# Fitting a minibinder to a mixed surface on A8XHQ1

How does a small protein grip a surface where oily side chains lie among charged ones? It has to cover the hydrophobic groups without stranding the polar groups. The target, UniProt A8XHQ1, poses this problem across a helix and neighbouring strands. Every structure here is a computer model, and every effect on binding is predicted from those models, not measured.

Target sequence: MVQIWQMEPYPCGDPRLPHHLFPPKKITPDELSKRTGTLYWKLDTLDQVALAKRLTTLKLEHNFKKEDIFTLDAETTANFDDKIEELFEESSVPFEQARMIIEGSAYYDVEDKNGQWVRIFCEYGDLILIPSNTCFRFTTTPKNFVKMRRFYKEEEGN

Starting binder, 87 residues: SKTYRIEIRIEFDSPLEALEKAELFLFKLAEIAREHGLTIRVEIRETEDGKIEIRFEIEGVSEEVAREIAELIREYFPDAEVEIRKE

Predicted starting complex, target first:
């Protein structure tokens, strides 16, 4: 079961710590979707052919025409601290995008309609789809390692 | 140290076959990339004659890794156009 929780209202210190309430307030993927529009799936990576078909369908349904493999690793990434700080800045874009964790772990934070933040603990096989115009931010866990696939629509006229 | 950029272009008649084969290749490529810190980008577009072109761009490749990737390309896409440039 994917771990999703309500963030504390004024998180201080290292963003890579959990920053949940005390006691933790877990939320379901359905509540995540209702509050933020963000969708979640757990992909089964044991069957490569089935996985390829599932991802092919996702890309066709959402018209994702660009992707990359993104790695952030404290041991190998040049300027890791600057990059992780930059990625934690709030971002919002006028298009939907998806993220699939293929190694390690990360947090994606998503702001709901009331300005409250929800934190998604993304691990191997987790896929999220973030809707257009939704504020989000990204960090790793204290393990400081994640490899993920990032999916984008074809850019128009930037 | 010497690093290289590899660009791979493949055309297909069928979008479904193209995407599925590309996913299987990308899965194997990601295994190679795990140990080597490669930057990988993928683009999909429709050509003017109605085929589907998939373009892979791989950066930060050592000579040894470039040979491994070239062998994988020949296995998956024998007709691919491959360009290798020193960075």
């Amino acid at each position: 079961m994917v771990q999703i929780w309500q963030m504390e209202p004024y998180p201080c210190g290292d963003p890579r710590l959990p920053h949940h309430l005390f006691p933790p307030k877990k939320i379901t993927p359905d509540e995540l979707s209702k509050r933020t529009g963000t969708l979640y799936w757990k992909l089964d990576t044991l069957d490569q052919v089935a996985l390829a078909k599932r991802l092919t369908t996702l890309k066709l349904e959402h018209n994702f025409k660009k992707e990359d493999i993104f790695t952030l690793d404290a041991e190998t990434t040049a300027n890791f601290d600057d990059k992780i700080e930059e990625l934690f800045e709030e971002s919002s874009v006028p298009f939907e995008q998806a993220r699939m964790i293929i190694e390690g772990s990360a947090y994606y934070d998503v702001e709901d309609k009331n300005g409250q933040w929800v934190r998604i603990f993304c691990e191997y096989g987790d896929l999220i789809l973030i809707p257009s115009n939704t504020c989000f931010r990204f960090t790793t866990t204290p393990k400081n390692f994640v490899k993920m696939r990032r999916f984008y629509k074809e850019e128009e006229g930037n | 140290s010497k690093t290289y950029r590899i660009e791979i272009r493949i055309e297909f008649d069928s979008p479904l076959e193209a995407l599925e084969k590309a996913e299987l290749f990308l899965f194997k490529l990601a295994e190679i990339a795990r140990e080597h810190g490669l930057t990988i980008r993928v683009e999909i577009r429709e050509t003017e004659d109605g085929k589907i072109e998939i373009r892979f761009e791989i950066e930060g490749v050592s000579e040894e890794v470039a040979r491994e990737i070239a062998e994988l390309i020949r296995e998956y896409f024998p007709d691919a156009e491959v360009e290798i440039r020193k960075e």

The binder's first helix lies against the target, with Glu23 forming salt bridges to target Lys59 and Arg149. On its second strand, Ile40, Val42 and Ile44 make backbone hydrogen bonds to target Ile69, Glu67 and Lys65, respectively.

Each round starts from, and is compared with, the best design so far. Residues belong to the binder unless marked as the target's.

## Round 1

Glu7, on the first strand, has no lasting target contact, while Phe27, on the first helix, rests on target Gln48. Does Glu7→Val + Phe27→Ile affect binding?

Result: It seems to: predicted binding improves, and both mutations carry forward. Ile27 touches target Gln48, Leu51 and Ala52, and Lys28 and Glu31 gain hydrogen bonds to that glutamine, though Glu43 loses its salt bridge to target Lys66. The smaller hydrophobic side chain may let the helices fit together better, but this round cannot separate the two mutations.

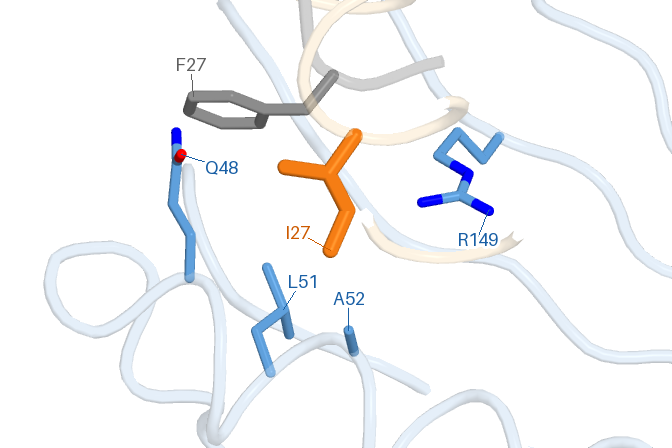
Phe27→Ile beside target Gln48, Leu51, Ala52 and Arg149, with the old side chain gray, the new one orange and target residues blue. Here and below, any dashes link polar atoms that lie close in one sampled model; the text goes by what most predictions agree on, which may be fewer bonds.

## Round 2

Val7 has no steady partner on the target; Glu31, on the first helix, hydrogen-bonds to target Gln48. In what direction, if any, would Val7→Glu + Glu31→Met move binding?

Result: Predicted binding stays about level, and neither mutation is kept. Met31 only grazes target Gln48, while Leu24 gains contact with target Val49. The lost hydrogen bond appears dispensable here.

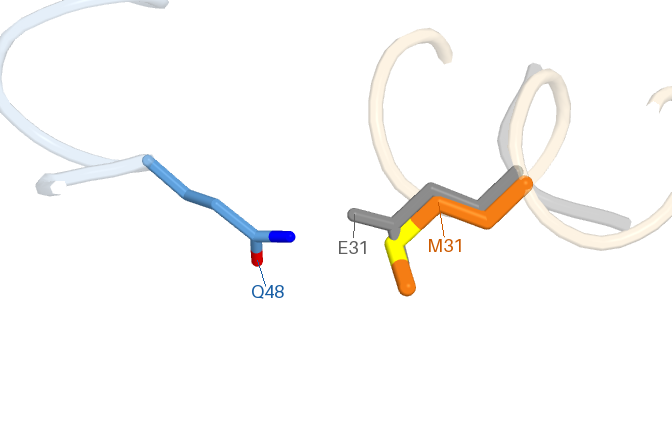
Glu31→Met beside target Gln48.

## Round 3

Val7 and the first helix's Ile32 make no lasting target contact, while Ile40 pairs with and leans on target Ile69. Is Val7→Glu + Ile32→Leu + Ile40→Phe expected to keep, gain or lose binding?

Result: It is expected to gain, and all three carry forward. Phe40 preserves the pairing and also reaches target Glu67. Arg34 now touches target Ile102 and hydrogen-bonds to its backbone. The ring may cover more surface, or Leu32 may seat the helix better.

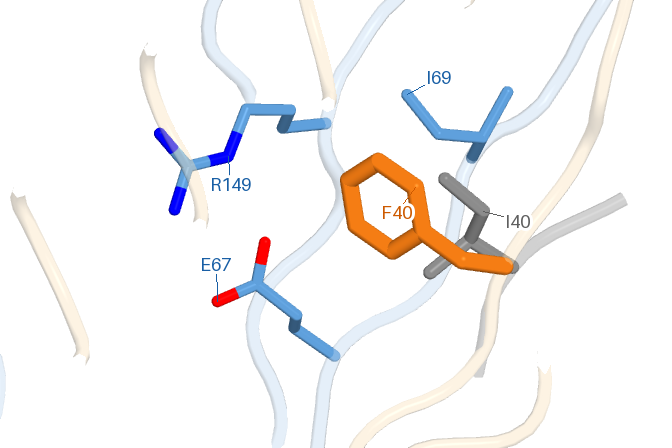
Ile40→Phe beside target Glu67, Ile69 and Arg149.

## Round 4

Leu32 has no steady target contact. On the second strand, Phe40 lies against target Glu67 and Ile69, and Arg41 against target Asp68. Does Leu32→Ile + Phe40→Ile + Arg41→Tyr impair binding?

Result: Yes, predicted binding is severely impaired, and the variant is dropped. Tyr41 still touches target Asp68, but without a complementary charge. Leu19 gains contacts on the target helix while Glu20 and Leu24 lose some, suggesting that the binder's helix shifts.

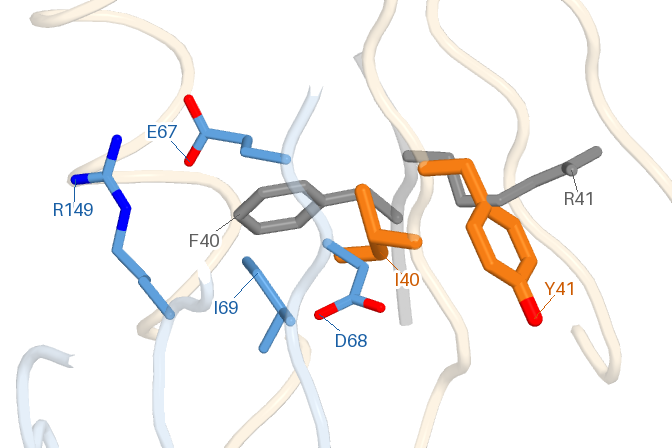
Phe40→Ile + Arg41→Tyr beside target Glu67, Asp68, Ile69 and Arg149.

## Round 5

Ala33, on the first helix, just brushes target Lys147; Leu32 and Phe40 sit as before. Is Leu32→Ile + Ala33→Met + Phe40→Ile a favourable change?

Result: No, it is predicted to be strongly unfavourable and is discarded. The model finds no reliable placement for the binder, so contacts cannot explain the loss. Crowding by the longer methionine is only a possibility.

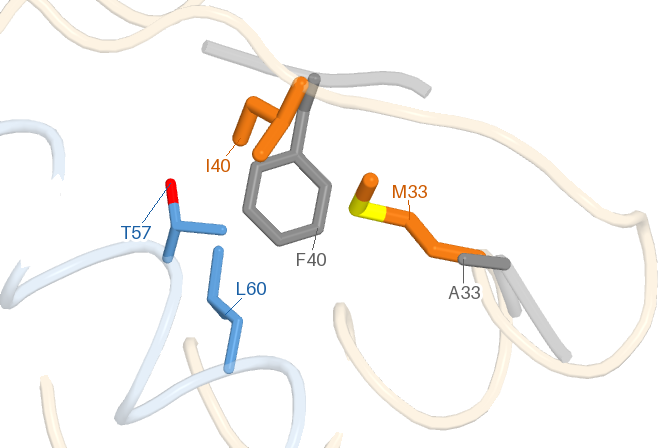
Phe40→Ile + Ala33→Met, with the old binder laid onto the new pose and target Thr57 and Leu60 drawn.

## Round 6

On the first helix, Leu26 grazes target Lys59, Glu67 and Arg149, and Ala30 grazes target Ile102 and Arg149. Phe40 covers target Glu67 and Ile69. Does Leu26→Met + Ala30→Val + Phe40→Ile affect binding?

Result: It doesn't appear to in the prediction, so the best design so far stands. Met26 settles against target Ile69, and Val30 against target Ile102 and Arg149. This added packing may offset what positions 40 and 42 lose against target Glu67.

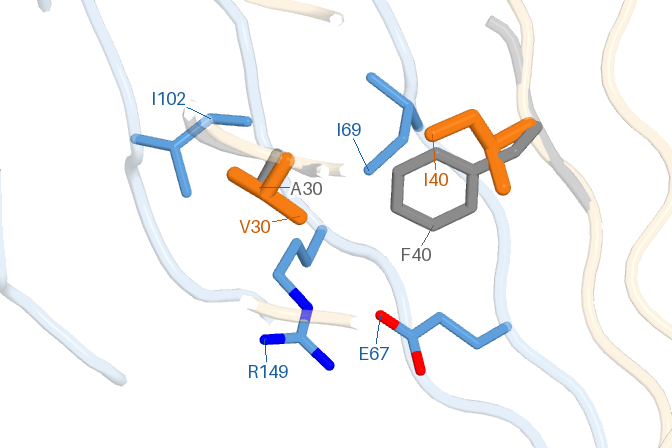
Phe40→Ile + Ala30→Val beside target Glu67, Ile69, Ile102 and Arg149.

## Round 7

Neither Leu32 nor the second helix's Leu72 holds a target contact, whereas Phe40 meets target Glu67 and Ile69. Which way, if any, would Leu32→Ile + Phe40→Ile + Leu72→Arg move binding?

Result: Predicted binding moves sharply downward, and nothing is kept. Arg72 finds no steady target partner, and Arg34 loses its hold on target Ile102. Replacing leucine with a charged residue could disturb the binder's own packing, but the other two mutations also feature in both earlier large losses.

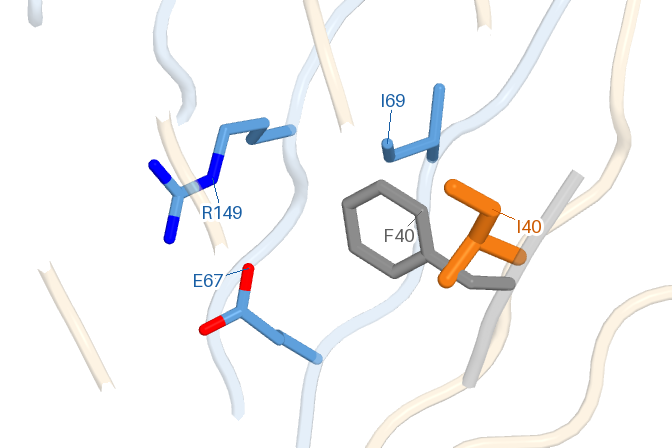
Phe40→Ile beside target Glu67, Ile69 and Arg149.

## Round 8

Leu16, on the first helix, lightly touches target Thr56 and Leu60; Leu32 and Phe40 sit as before. Should Leu16→Ile + Leu32→Ile + Phe40→Ile keep, gain or lose binding?

Result: A large loss is expected, and the variant is set aside. Ile16 makes the same faint contacts, while Arg34 trades target Ile102 for target Lys147. With so little changing at position 16, suspicion falls on the recurring combination of Ile32 and Ile40.

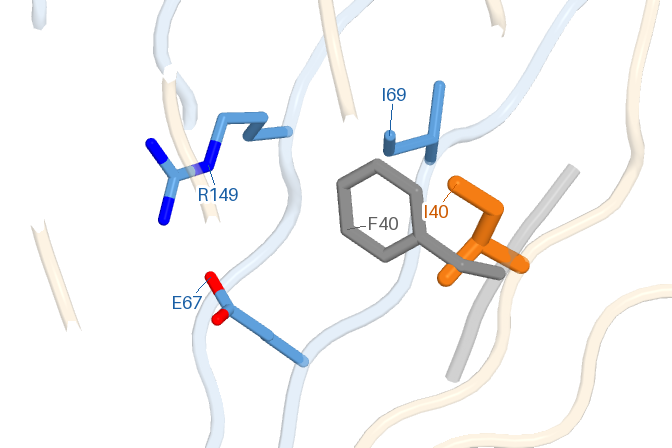
Phe40→Ile with target Glu67, Ile69 and Arg149.

## Round 9

Leu26 sits just within reach of target Lys59, Glu67 and Arg149. Does Leu26→Met alone impair binding?

Result: No, it improves predicted binding and carries forward. Met26 touches the same residues just as lightly, while Leu19 gains contact with target Leu60, and Arg34 with target Tyr124. A flexible, unbranched side chain may help the helix settle, though its own contacts do not explain the gain.

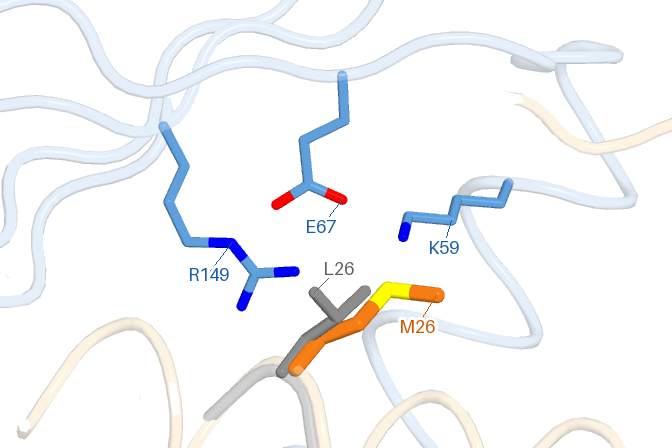
Leu26→Met beside target Lys59, Glu67 and Arg149.

## Round 10

Met26 skims those charged residues, Ala30 skims target Ile102 and Arg149, and Glu35, farther along the helix, has no steady target contact. Is Met26→Leu + Ala30→Val + Glu35→Lys favourable?

Result: No, it is predicted to be slightly unfavourable and is not kept. Val30 presses on target Ile102 and Arg149, Lys35 finds no target partner, and Leu24 and Glu31 lose their contacts with target Gln48. Giving up Met26 could account for the dip, so valine need not be harmful.

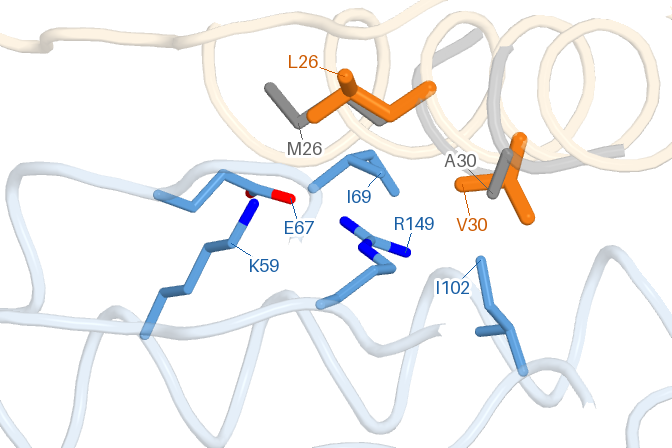
Ala30→Val + Met26→Leu beside target Lys59, Glu67, Ile69, Ile102 and Arg149.

## Round 11

Glu53, on the binder's third strand, makes no lasting target contact. Does Glu53→Arg affect binding?

Result: It doesn't appear to change predicted binding, and Glu53 stays. Arg53 also lies away from the target, which probably explains why reversing the charge matters little. Glu43 regains its salt bridge to target Lys66 without evident benefit.

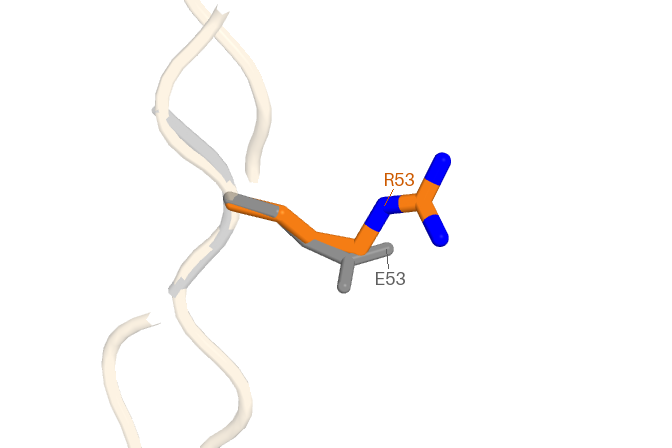
Glu53→Arg, with no target residue close enough to draw.

## Round 12

Arg55, on the same strand, likewise lacks a steady target contact. In what direction, if any, would Arg55→Thr move binding?

Result: Computed binding essentially stays put, and Arg55 remains. Ile27 adds contact with target Leu55. Threonine generally suits strands, but here it seems too far from the interface to matter.

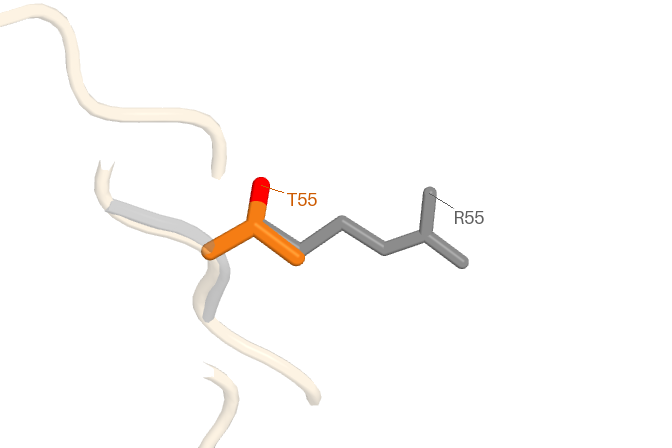
Arg55→Thr, with no target residue near enough to show.

## Round 13

Phe40 lies against target Glu67 and Ile69, bonding to the latter's backbone. Is Phe40→Ile alone expected to keep, gain or lose binding?

Result: It is expected to keep about the same binding, and Phe40 stays. Ile40 preserves the backbone bond, and Met26 now rests on target Glu67 and Ile69. Arg34 exchanges its contacts with target Ile102 and Tyr124 for a salt bridge to target Glu103.

This points toward Leu32→Ile as a cause of the earlier large losses, perhaps because isoleucine branches near the backbone and suits helices less well. However, that mutation is never tested alone, and Met26, absent from those variants, may be compensating for the missing ring.

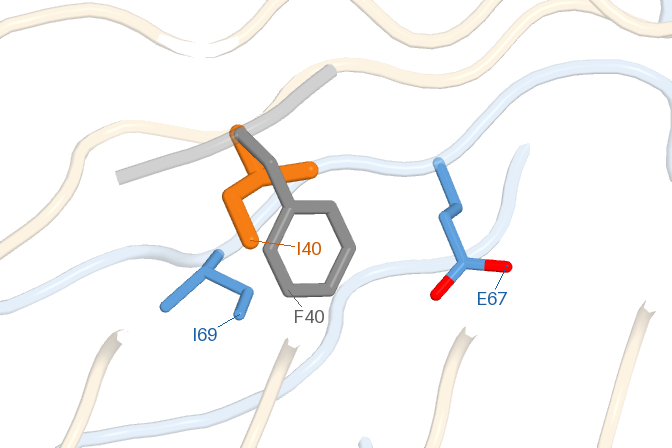
Phe40→Ile beside target Glu67 and Ile69.

## Round 14

Arg34 touches target Ile102, Glu103 and Tyr124. Phe40 and Ile44 pair with target Ile69 and Lys65, respectively. Does Arg34→Tyr + Phe40→Tyr + Ile44→Trp impair binding?

Result: Yes, predicted binding is impaired, and the variant is dropped. Tyr40 adds a hydrogen bond to target Glu67, and Trp44 one to the backbone of target Phe64. Yet Tyr34 retains only target Glu103, and Leu24 and Lys28 lose target Gln48. The losses along the helix may outweigh the gains along the strand, though no single mutation can be blamed.

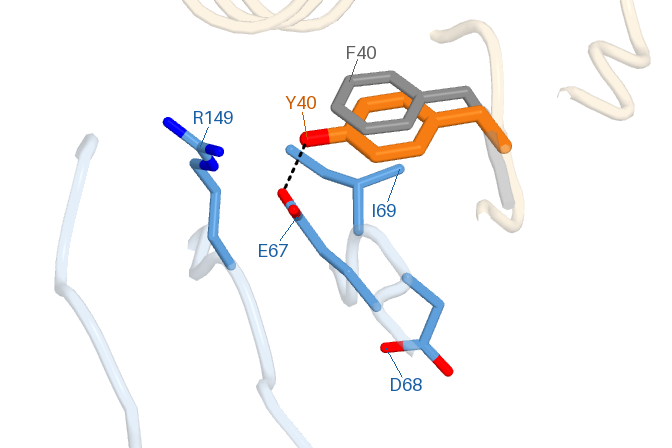
Phe40→Tyr beside target Glu67, Asp68, Ile69 and Arg149.

## What this target wants

The best design overall comes from round 9. It carries Leu26→Met + Phe27→Ile + Ile32→Leu + Ile40→Phe and is predicted to bind far better than the start, with a confidently modelled interface.

Final binder: SKTYRIEIRIEFDSPLEALEKAELFMIKLAELAREHGLTFRVEIRETEDGKIEIRFEIEGVSEEVAREIAELIREYFPDAEVEIRKE

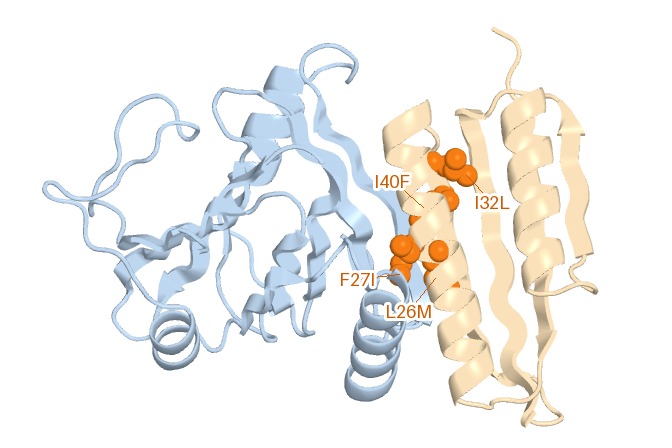
The final complex, with the target pale blue, the binder pale orange and side chains that differ from the start as orange spheres.

The predictions favour a strand and a helix working together. Positions 40, 42 and 44 pair with the target's backbone, and position 40 takes a hydrophobic side chain: phenylalanine, or isoleucine when Met26 and Leu32 are present.

On the helix, they favour flexible methionine at 26 and, on evidence from combined mutations, compact isoleucine at 27 and leucine at 32. Polar side chains complete the modelled fit: Glu23 meets target Lys59 and Arg149, Lys28 bonds to target Gln48, and Arg34 reaches the backbone of target Ile102.

The changes tried at 53 and 55 offer little. The predictions argue against placing bulky aromatics at 34, 40 and 44 together, and most consistently against combining Ile32 with Ile40.